Design review of a minibinder against an Ectocarpus RNase H-like domain-containing protein

Target sequence: MVDLTKKDAVKSVAKRWGPKHDEAFAEVKRLLTNAPVLHFPDFSKEFVIHVDASEVGAGAFLAQQNGDDVNIVAYFSQRFNKSQQHYSATMKECYAVVLAIQHWRPYLWGRHFTCVTDHAALRYLYTMQDTSNMLTRWAIALQSFDFTTIPSLD

Starting binder sequence: MLSPPDQEILAGVLARIGRVLMRLYFSTDDPERRERILRQVRQLAAAIGRLFPDFARDFEYAARNARSAREFDRLADEGLERFIREVRAER

Modelled complex:
């Protein structure tokens, strides 16, 4: 039950996003970690990342094929700042891929992995001639990793 | 309680995990493999239910009623879309 009024909601939202909201996020992580959804990584097997972007942020999960099963190892989310929310849909997807790969560098560095994404965004990044410092940094960040991109099915 | 943007992003990740599991489910006729996948789907649904009860109901409906991976994707996307609309309306 929420006890907020319209005017109090504006102030209450700002106050509730401090340390108390960090605790709520940590509680969500504990619930998902304790559910039998998440598995310990097996570094003898290939990793797959699934990346998606929305209007408001990047979301991803890290997985491995284990026989006929898919083992979910971790998930990741990060809000876009105000400037990033104005990126095109393609740029948001590129940035989400960069964020996810950098976040999981300890799992992905030095080995081949598969990146599943909804857009052919990385083909755009590698084929366009853009002098933007941002896109150049993203391309540099990704070129040290060894991965195959597969489009999300349908 | 998570912020509205964090709720949207997390719900999207959970839905995508569901899509992967249900595509595996529909890719096999082996009853034992199907049952293992269904256990993972039920565990995911339970986790969703602790966080987002209305979204969990839509997710469970999709998992129980879809007759193909494509139909699951459609039903799950509809449920996610409703959830995102509700989250945004609560600003």
């Amino acid at each position: 039950m929420v006890d907020l009024t319209k005017k109090d909601a504006v102030k209450s939202v700002a106050k509730r996003w401090g340390p108390k909201h960090d605790e709520a996020f940590a509680e969500v992580k504990r619930l998902l970690t304790n559910a039998p959804v998440l598995h310990f990584p097996d570094f003898s097997k290939e990793f797959v990342i699934h990346v998606d972007a929305s209007e408001v942020g990047a979301g991803a999960f890290l997985a491995q094929q284990n026989g006929d099963d898919v083992n979910i190892v971790a998930y990741f989310s990060q809000r876009f700042n105000k400037s990033q929310q104005h990126y095109s849909a393609t740029m948001k997807e590129c940035y989400a891929v960069v964020l996810a790969i950098q976040h999981w560098r300890p799992y992905l560095w030095g080995r081949h992995f598969t990146c599943v994404t909804d857009h052919a965004a990385l083909r755009y990044l590698y084929t366009m001639q853009d002098t933007s410092n941002m896109l150049t940094r993203w391309a540099i960040a990704l070129q040290s990793f060894d991965f195959t991109t597969i489009p999300s099915l349908d | 309680m998570l912020s509205p943007p964090d709720q949207e992003i997390l719900a999207g990740v959970l839905a995508r995990i569901g899509r992967v599991l249900m595509r595996l489910y529909f890719s096999t006729d082996d009853p034992e493999r199907r049952e293992r996948i269904l256990r993972q789907v039920r565990q995911l649904a339970a986790a969703i239910g602790r966080l987002f009860p209305d979204f969990a109901r839509d997710f469970e409906y999709a998992a129980r009623n879809a007759r193909s991976a494509r139909e699951f994707d459609r039903l799950a996307d509809e449920g996610l879309e409703r959830f995102i609309r509700e989250v945004r309306a609560e600003r």

The target is a reverse transcriptase RNase H-like domain-containing protein from Ectocarpus sp. CCAP 1310/34, or possibly one domain of it. The site spans a set of strands, including Phe61, Ile72 and Tyr75, and a helix carrying Val28, Leu31 and Leu32 that runs into a loop at Ala35, Pro36 and Val37. The 91-residue binder lays helix 1 across the strands, while helix 2 reaches from the target's Asp68 and Asp69 past that loop to the target helix.

Every structure and binding effect described here is predicted by computation, not measured. Each trial makes one substitution in the template, meaning the best design so far.

1. With p.Leu44Arg in helix 2, predicted affinity is lower. The binder's Leu44 only grazes target Val37, and the arginine variant cannot be placed on the target with confidence. Since little direct contact is at stake, the likelier problem is a long, charged side chain in nonpolar surroundings.

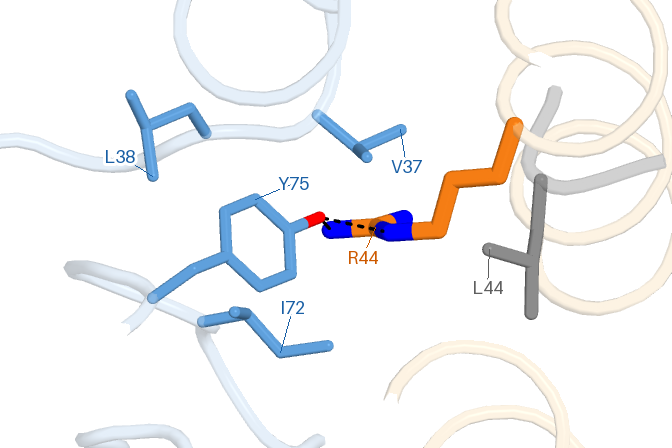
The p.Leu44Arg substitution beside target Val37, Leu38, Ile72 and Tyr75, with the old side chain gray, the new one orange and target residues blue. In every panel, a dashed line is a polar contact in that particular model; the text counts only contacts that most of the models share.

2. The helix 2 substitution p.Gln43Tyr underperforms in silico. In the template, Gln43 rests against target Pro36, whereas tyrosine yields no reliable model of the complex. A bulky, rigid ring may be hard to accommodate against this loop.

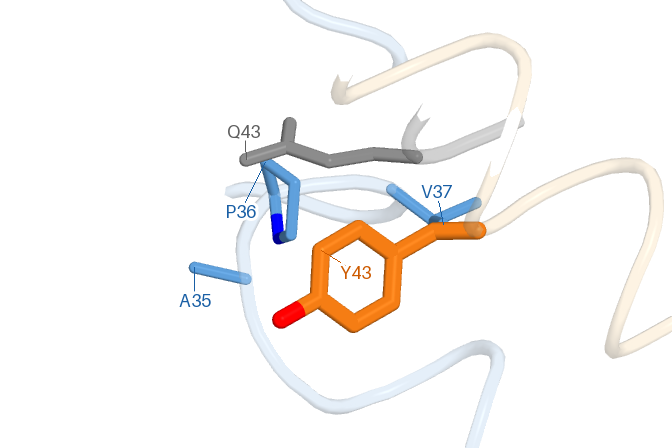
Close-up of p.Gln43Tyr with target Ala35, Pro36 and Val37.

3. In helix 1, p.Asp6Gly is predicted to be harmless but no improvement, so the template stays. The binder's Asp6 lies against target Arg79 and forms a salt bridge with it, while glycine hardly reaches it. The hydrogen bond from binder Arg23 to the backbone of target Leu153 also disappears. Both polar links therefore seem dispensable, perhaps because water competes well for such groups.

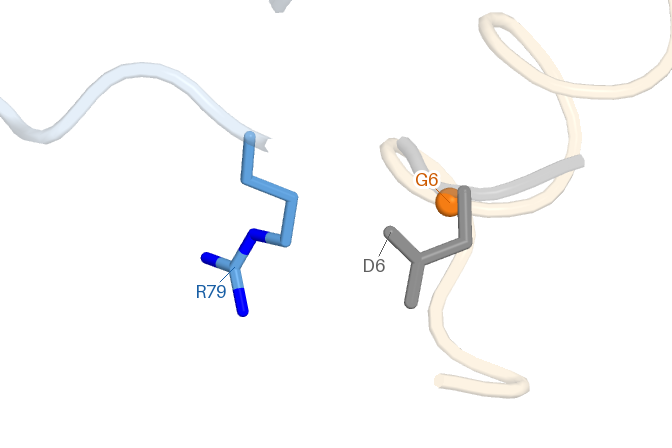
Close-up of p.Asp6Gly with target Arg79.

4. Computed binding goes down with p.Gln40Phe. From helix 2, Gln40 makes a hydrogen bond to the backbone of target Val70, which a phenyl ring cannot do. Leaving that backbone group without a partner is a plausible cost, although the variant's placement is too uncertain to confirm it.

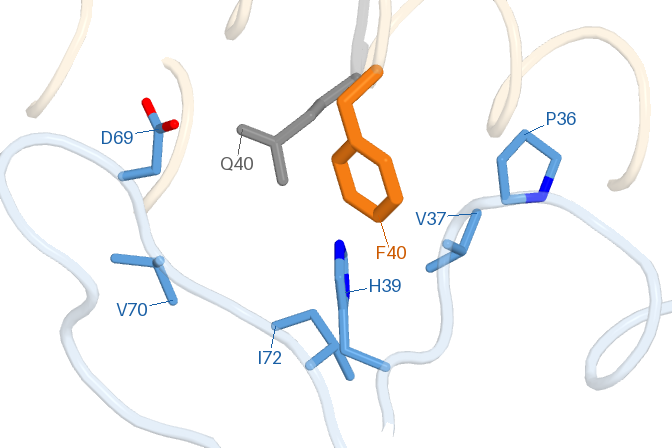
The p.Gln40Phe variant laid onto the template's pose, with target Pro36, Val37, His39, Asp69, Val70 and Ile72.

5. The substitution p.Arg36Leu, also in helix 2, is predicted to be harmful. The template's Arg36 forms a salt bridge with target Asp69, and the leucine variant has no dependable bound arrangement. Positive charge probably suits this spot, where the target presents consecutive aspartates.

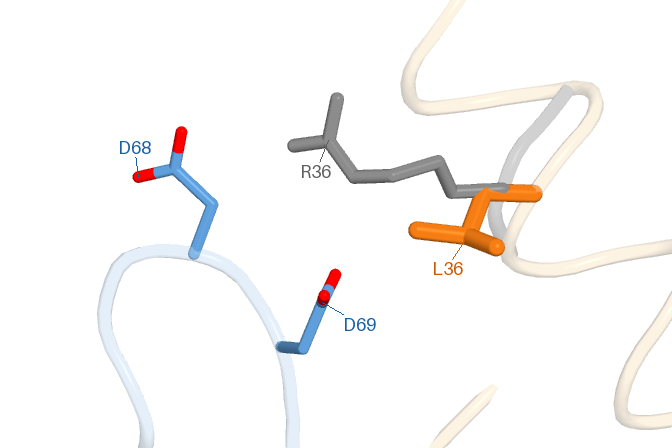
The p.Arg36Leu variant laid onto the template's pose, with target Asp68 and Asp69.

6. With p.Gln43Asn, the design outperforms the template in silico and replaces it. Where glutamine leans on target Pro36, the shorter asparagine brushes Ala35, Pro36 and Val37. These light contacts do not explain the gain, though keeping the amide while removing a methylene may ease the fit against the loop.

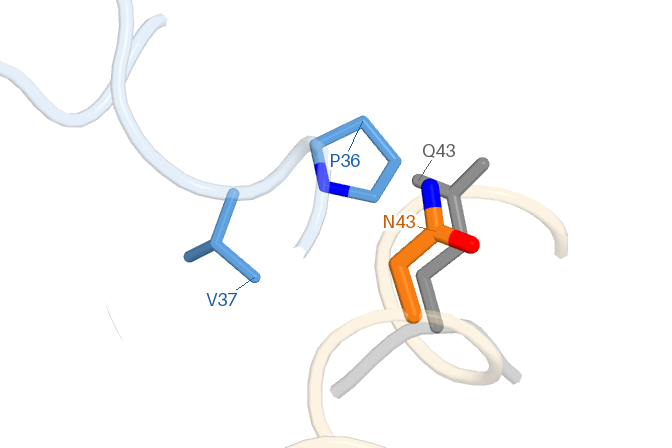
Close-up of p.Gln43Asn with target Pro36 and Val37.

7. At the binder's N-terminus, p.Met1His leaves predicted affinity about the same and is not kept. Methionine skims target Lys20, His21 and Ala24, and histidine stays just as loosely near His21 and Ala24. Neither seems engaged enough to matter.

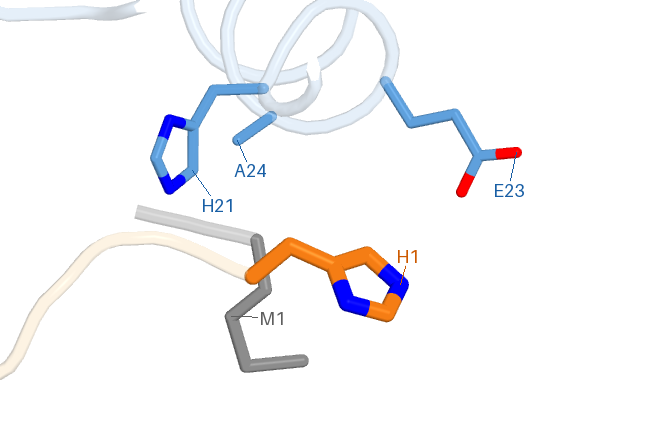
Close-up of p.Met1His with target His21, Glu23 and Ala24.

8. Predicted affinity is far lower with p.Arg23Val in helix 1. In the current template, Arg23 lies against target Leu153, and with valine the complex is no longer modelled convincingly. A short, beta-branched residue may both fall short of the target's C-terminal loop and weaken the binder's helix.

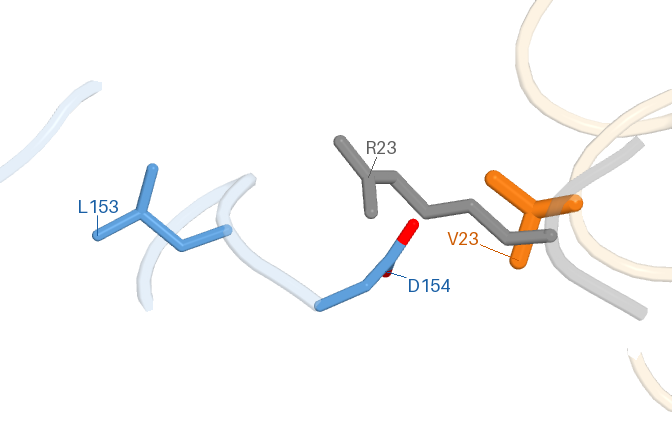
Close-up of p.Arg23Val with target Leu153 and Asp154.

9. Elsewhere in helix 1, p.Ile9Phe sends computed binding sharply down. The binder's Ile9 nestles among target Val56, Gly57, Ser77 and Arg79, where the glycine leaves room for a side chain to approach the strand. No trustworthy placement emerges for the variant, suggesting that this space accepts isoleucine but not a larger, flat ring.

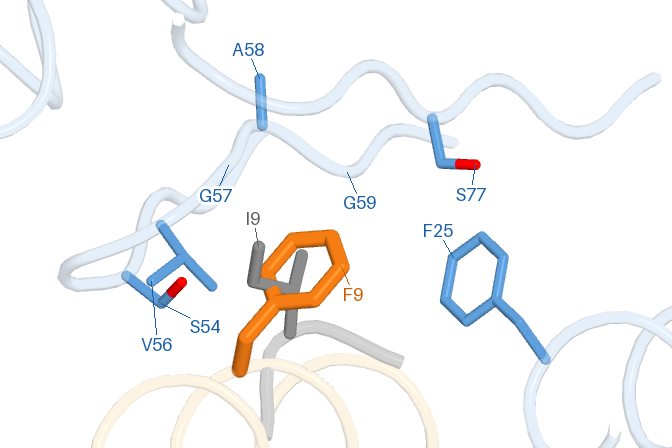
Close-up of p.Ile9Phe with target Phe25, Ser54, Val56 to Gly59, and Ser77.

10. The helix 2 substitution p.Arg50His is predicted to be neutral, and the template is unchanged. Arg50 has no persistent target contact in this template, whereas histidine settles against target Leu31. An added contact does not necessarily raise predicted affinity.

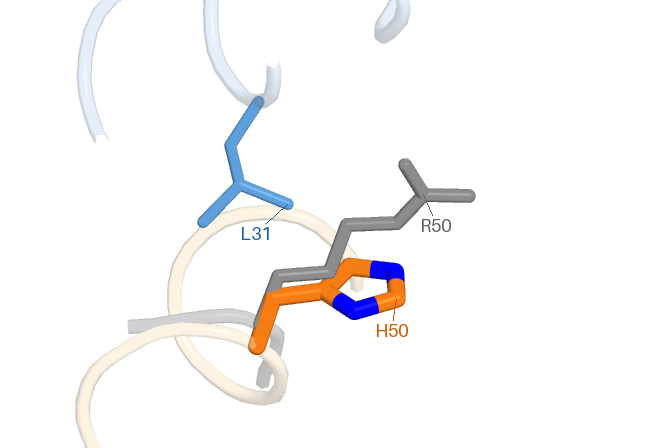
Close-up of p.Arg50His with target Leu31.

11. With p.Ile37Thr in helix 2, computed binding goes up by a large margin, and the variant becomes the template. Neither isoleucine nor threonine keeps a steady contact with the target, so contacts offer no explanation. The smaller, more polar residue might act indirectly, by altering how the binder's helices sit together.

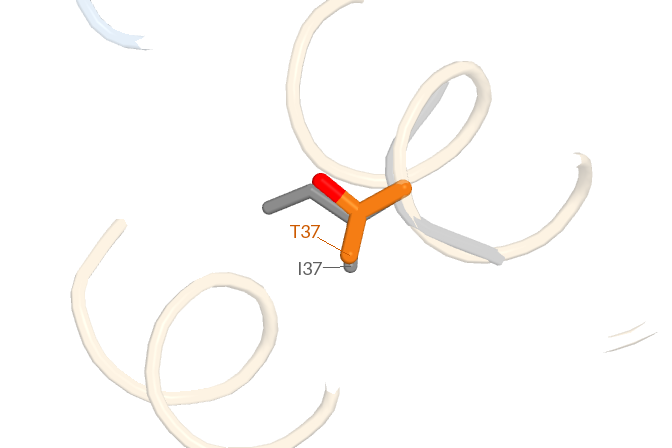
Close-up of p.Ile37Thr, with no target residue near enough to be drawn.

12. The substitution p.Arg50Leu underperforms badly in silico. Arg50 now makes glancing contact with target Leu31, and leucine sits more fully against it. Pairing leucines looks favorable, so this contact does not account for the loss. The position may be partly exposed to water and better served by a polar group.

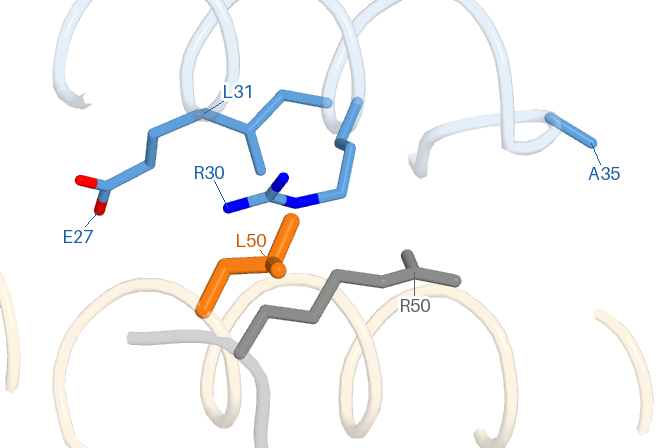
Close-up of p.Arg50Leu with target Glu27, Arg30, Leu31 and Ala35.

13. At the same position, p.Arg50Gln gives higher predicted affinity and is carried forward. Glutamine turns arginine's faint touch on target Leu31 into close packing, although binder Leu10 loses its contact with target Tyr75. Histidine and leucine also reach Leu31 without benefit, so that contact alone is not the reason. Glutamine may offer the best compromise, with flexible methylenes for the leucine and a neutral polar tip for water.

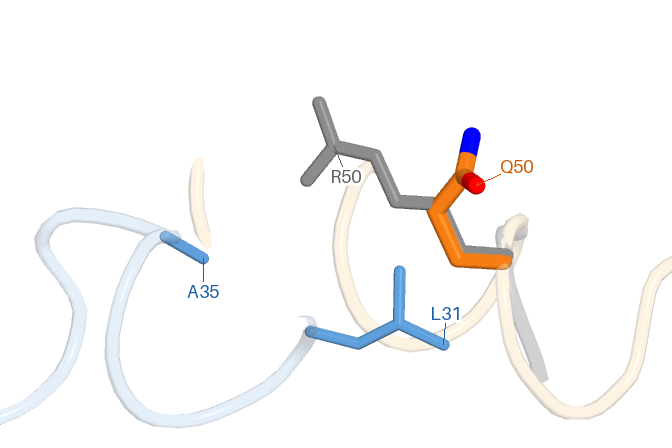
Close-up of p.Arg50Gln with target Leu31 and Ala35.

14. Next along helix 2, p.Leu51Phe is predicted to be very harmful. The binder's Leu51 fits against target Val28, Leu31 and Leu32, and phenylalanine loses Leu32. Binder Leu10 regains target Tyr75, but binder Ile17 loses it, and the salt bridge from binder Arg19 to target Asp154 breaks. These distant changes suggest that the larger ring shifts the whole binder.

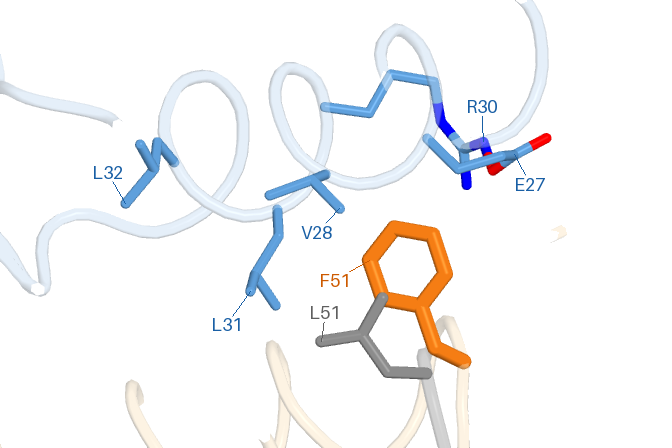
Close-up of p.Leu51Phe with target Glu27, Val28, Arg30, Leu31 and Leu32.

15. Computed binding holds about level with p.Leu24Ala in helix 1, so the template keeps its leucine. Leu24 lies against target Asp69 and Val70, while alanine only just reaches Val70, and binder Leu2 gains a contact with target Phe25. Either the lost packing is worth little or the new contact offsets it.

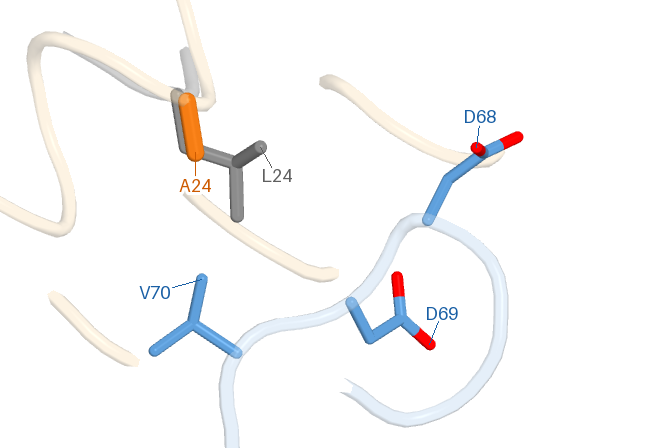
Close-up of p.Leu24Ala with target Asp68, Asp69 and Val70.

16. With p.Asn43Ile, predicted affinity is much lower. In this template, Asn43 both rests on target Pro36 and hydrogen bonds to its backbone. Isoleucine cannot make that bond and merely skims Ala35 and Val37. Binder Leu2, Ile17 and Leu51 also lose target Val28, Tyr75 and Leu32 respectively, although binder Leu10 picks up Tyr75. Taken with the glutamine and tyrosine results, this points to a need for a compact polar side chain.

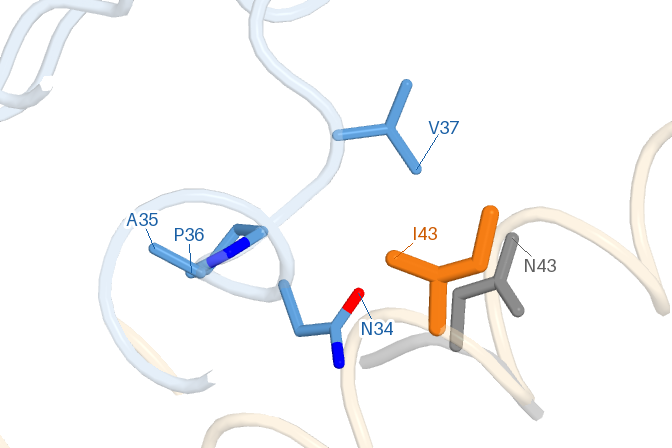
Close-up of p.Asn43Ile with target Asn34, Ala35, Pro36 and Val37.

17. The helix 2 substitution p.Ala47Leu is predicted to be helpful and joins the template. Alanine scarcely reaches target Leu32, Ala35 and Val37, whereas leucine fits closely against them and against Leu31. It probably fills a hydrophobic hollow where the target helix meets the loop, outweighing the contact that binder Leu51 loses with target Leu32.

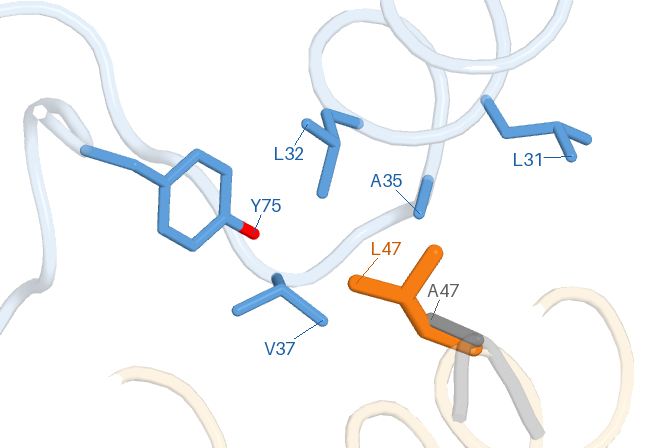
Close-up of p.Ala47Leu with target Leu31, Leu32, Ala35, Val37 and Tyr75.

The best design combines p.Ile37Thr, p.Gln43Asn, p.Ala47Leu and p.Arg50Gln, all in helix 2. It far outperforms the starting design in silico, and its interface is modelled with confidence.

Final binder sequence: MLSPPDQEILAGVLARIGRVLMRLYFSTDDPERRERTLRQVRNLAALIGQLFPDFARDFEYAARNARSAREFDRLADEGLERFIREVRAER

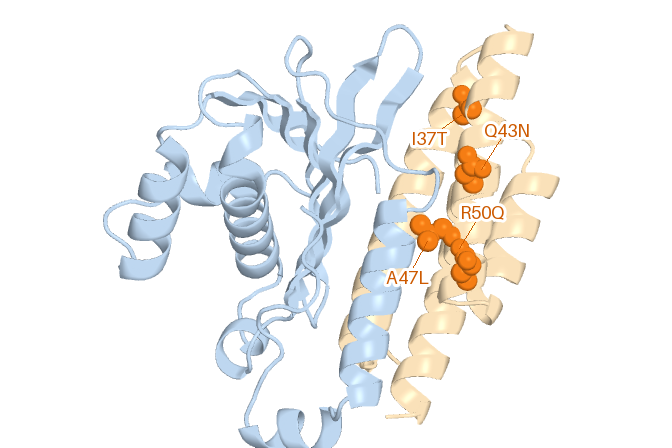
The whole final complex, with the target pale blue, the binder pale orange and side chains that differ from the start as orange spheres.

The predictions favor a binder with closely sized aliphatic side chains at the core of the interface. On helix 1, Ile9 sits over target Val56 and Gly57, while Val13, Ile17 and Val20, none of them varied here, cover target Phe61. On helix 2, Leu47 and Leu51 meet the target's hydrophobic patch from Val28 to Val37. There is room to grow from alanine to leucine at binder position 47, but phenylalanine is strongly disfavored at 9 and 51.

Around that core, the predictions favor polar residues on the binder: Arg36 for target Asp69, Gln40 and Asn43 for the backbones of target Val70 and Pro36, and Gln50 beside target Leu31. Nonpolar replacements lower predicted affinity at each of these positions. Binder Arg23 and Thr37 are also worth keeping, although neither has a clear contact in the final model. Binder positions 1, 6 and 24 tolerate the substitutions tried and appear to leave the most freedom.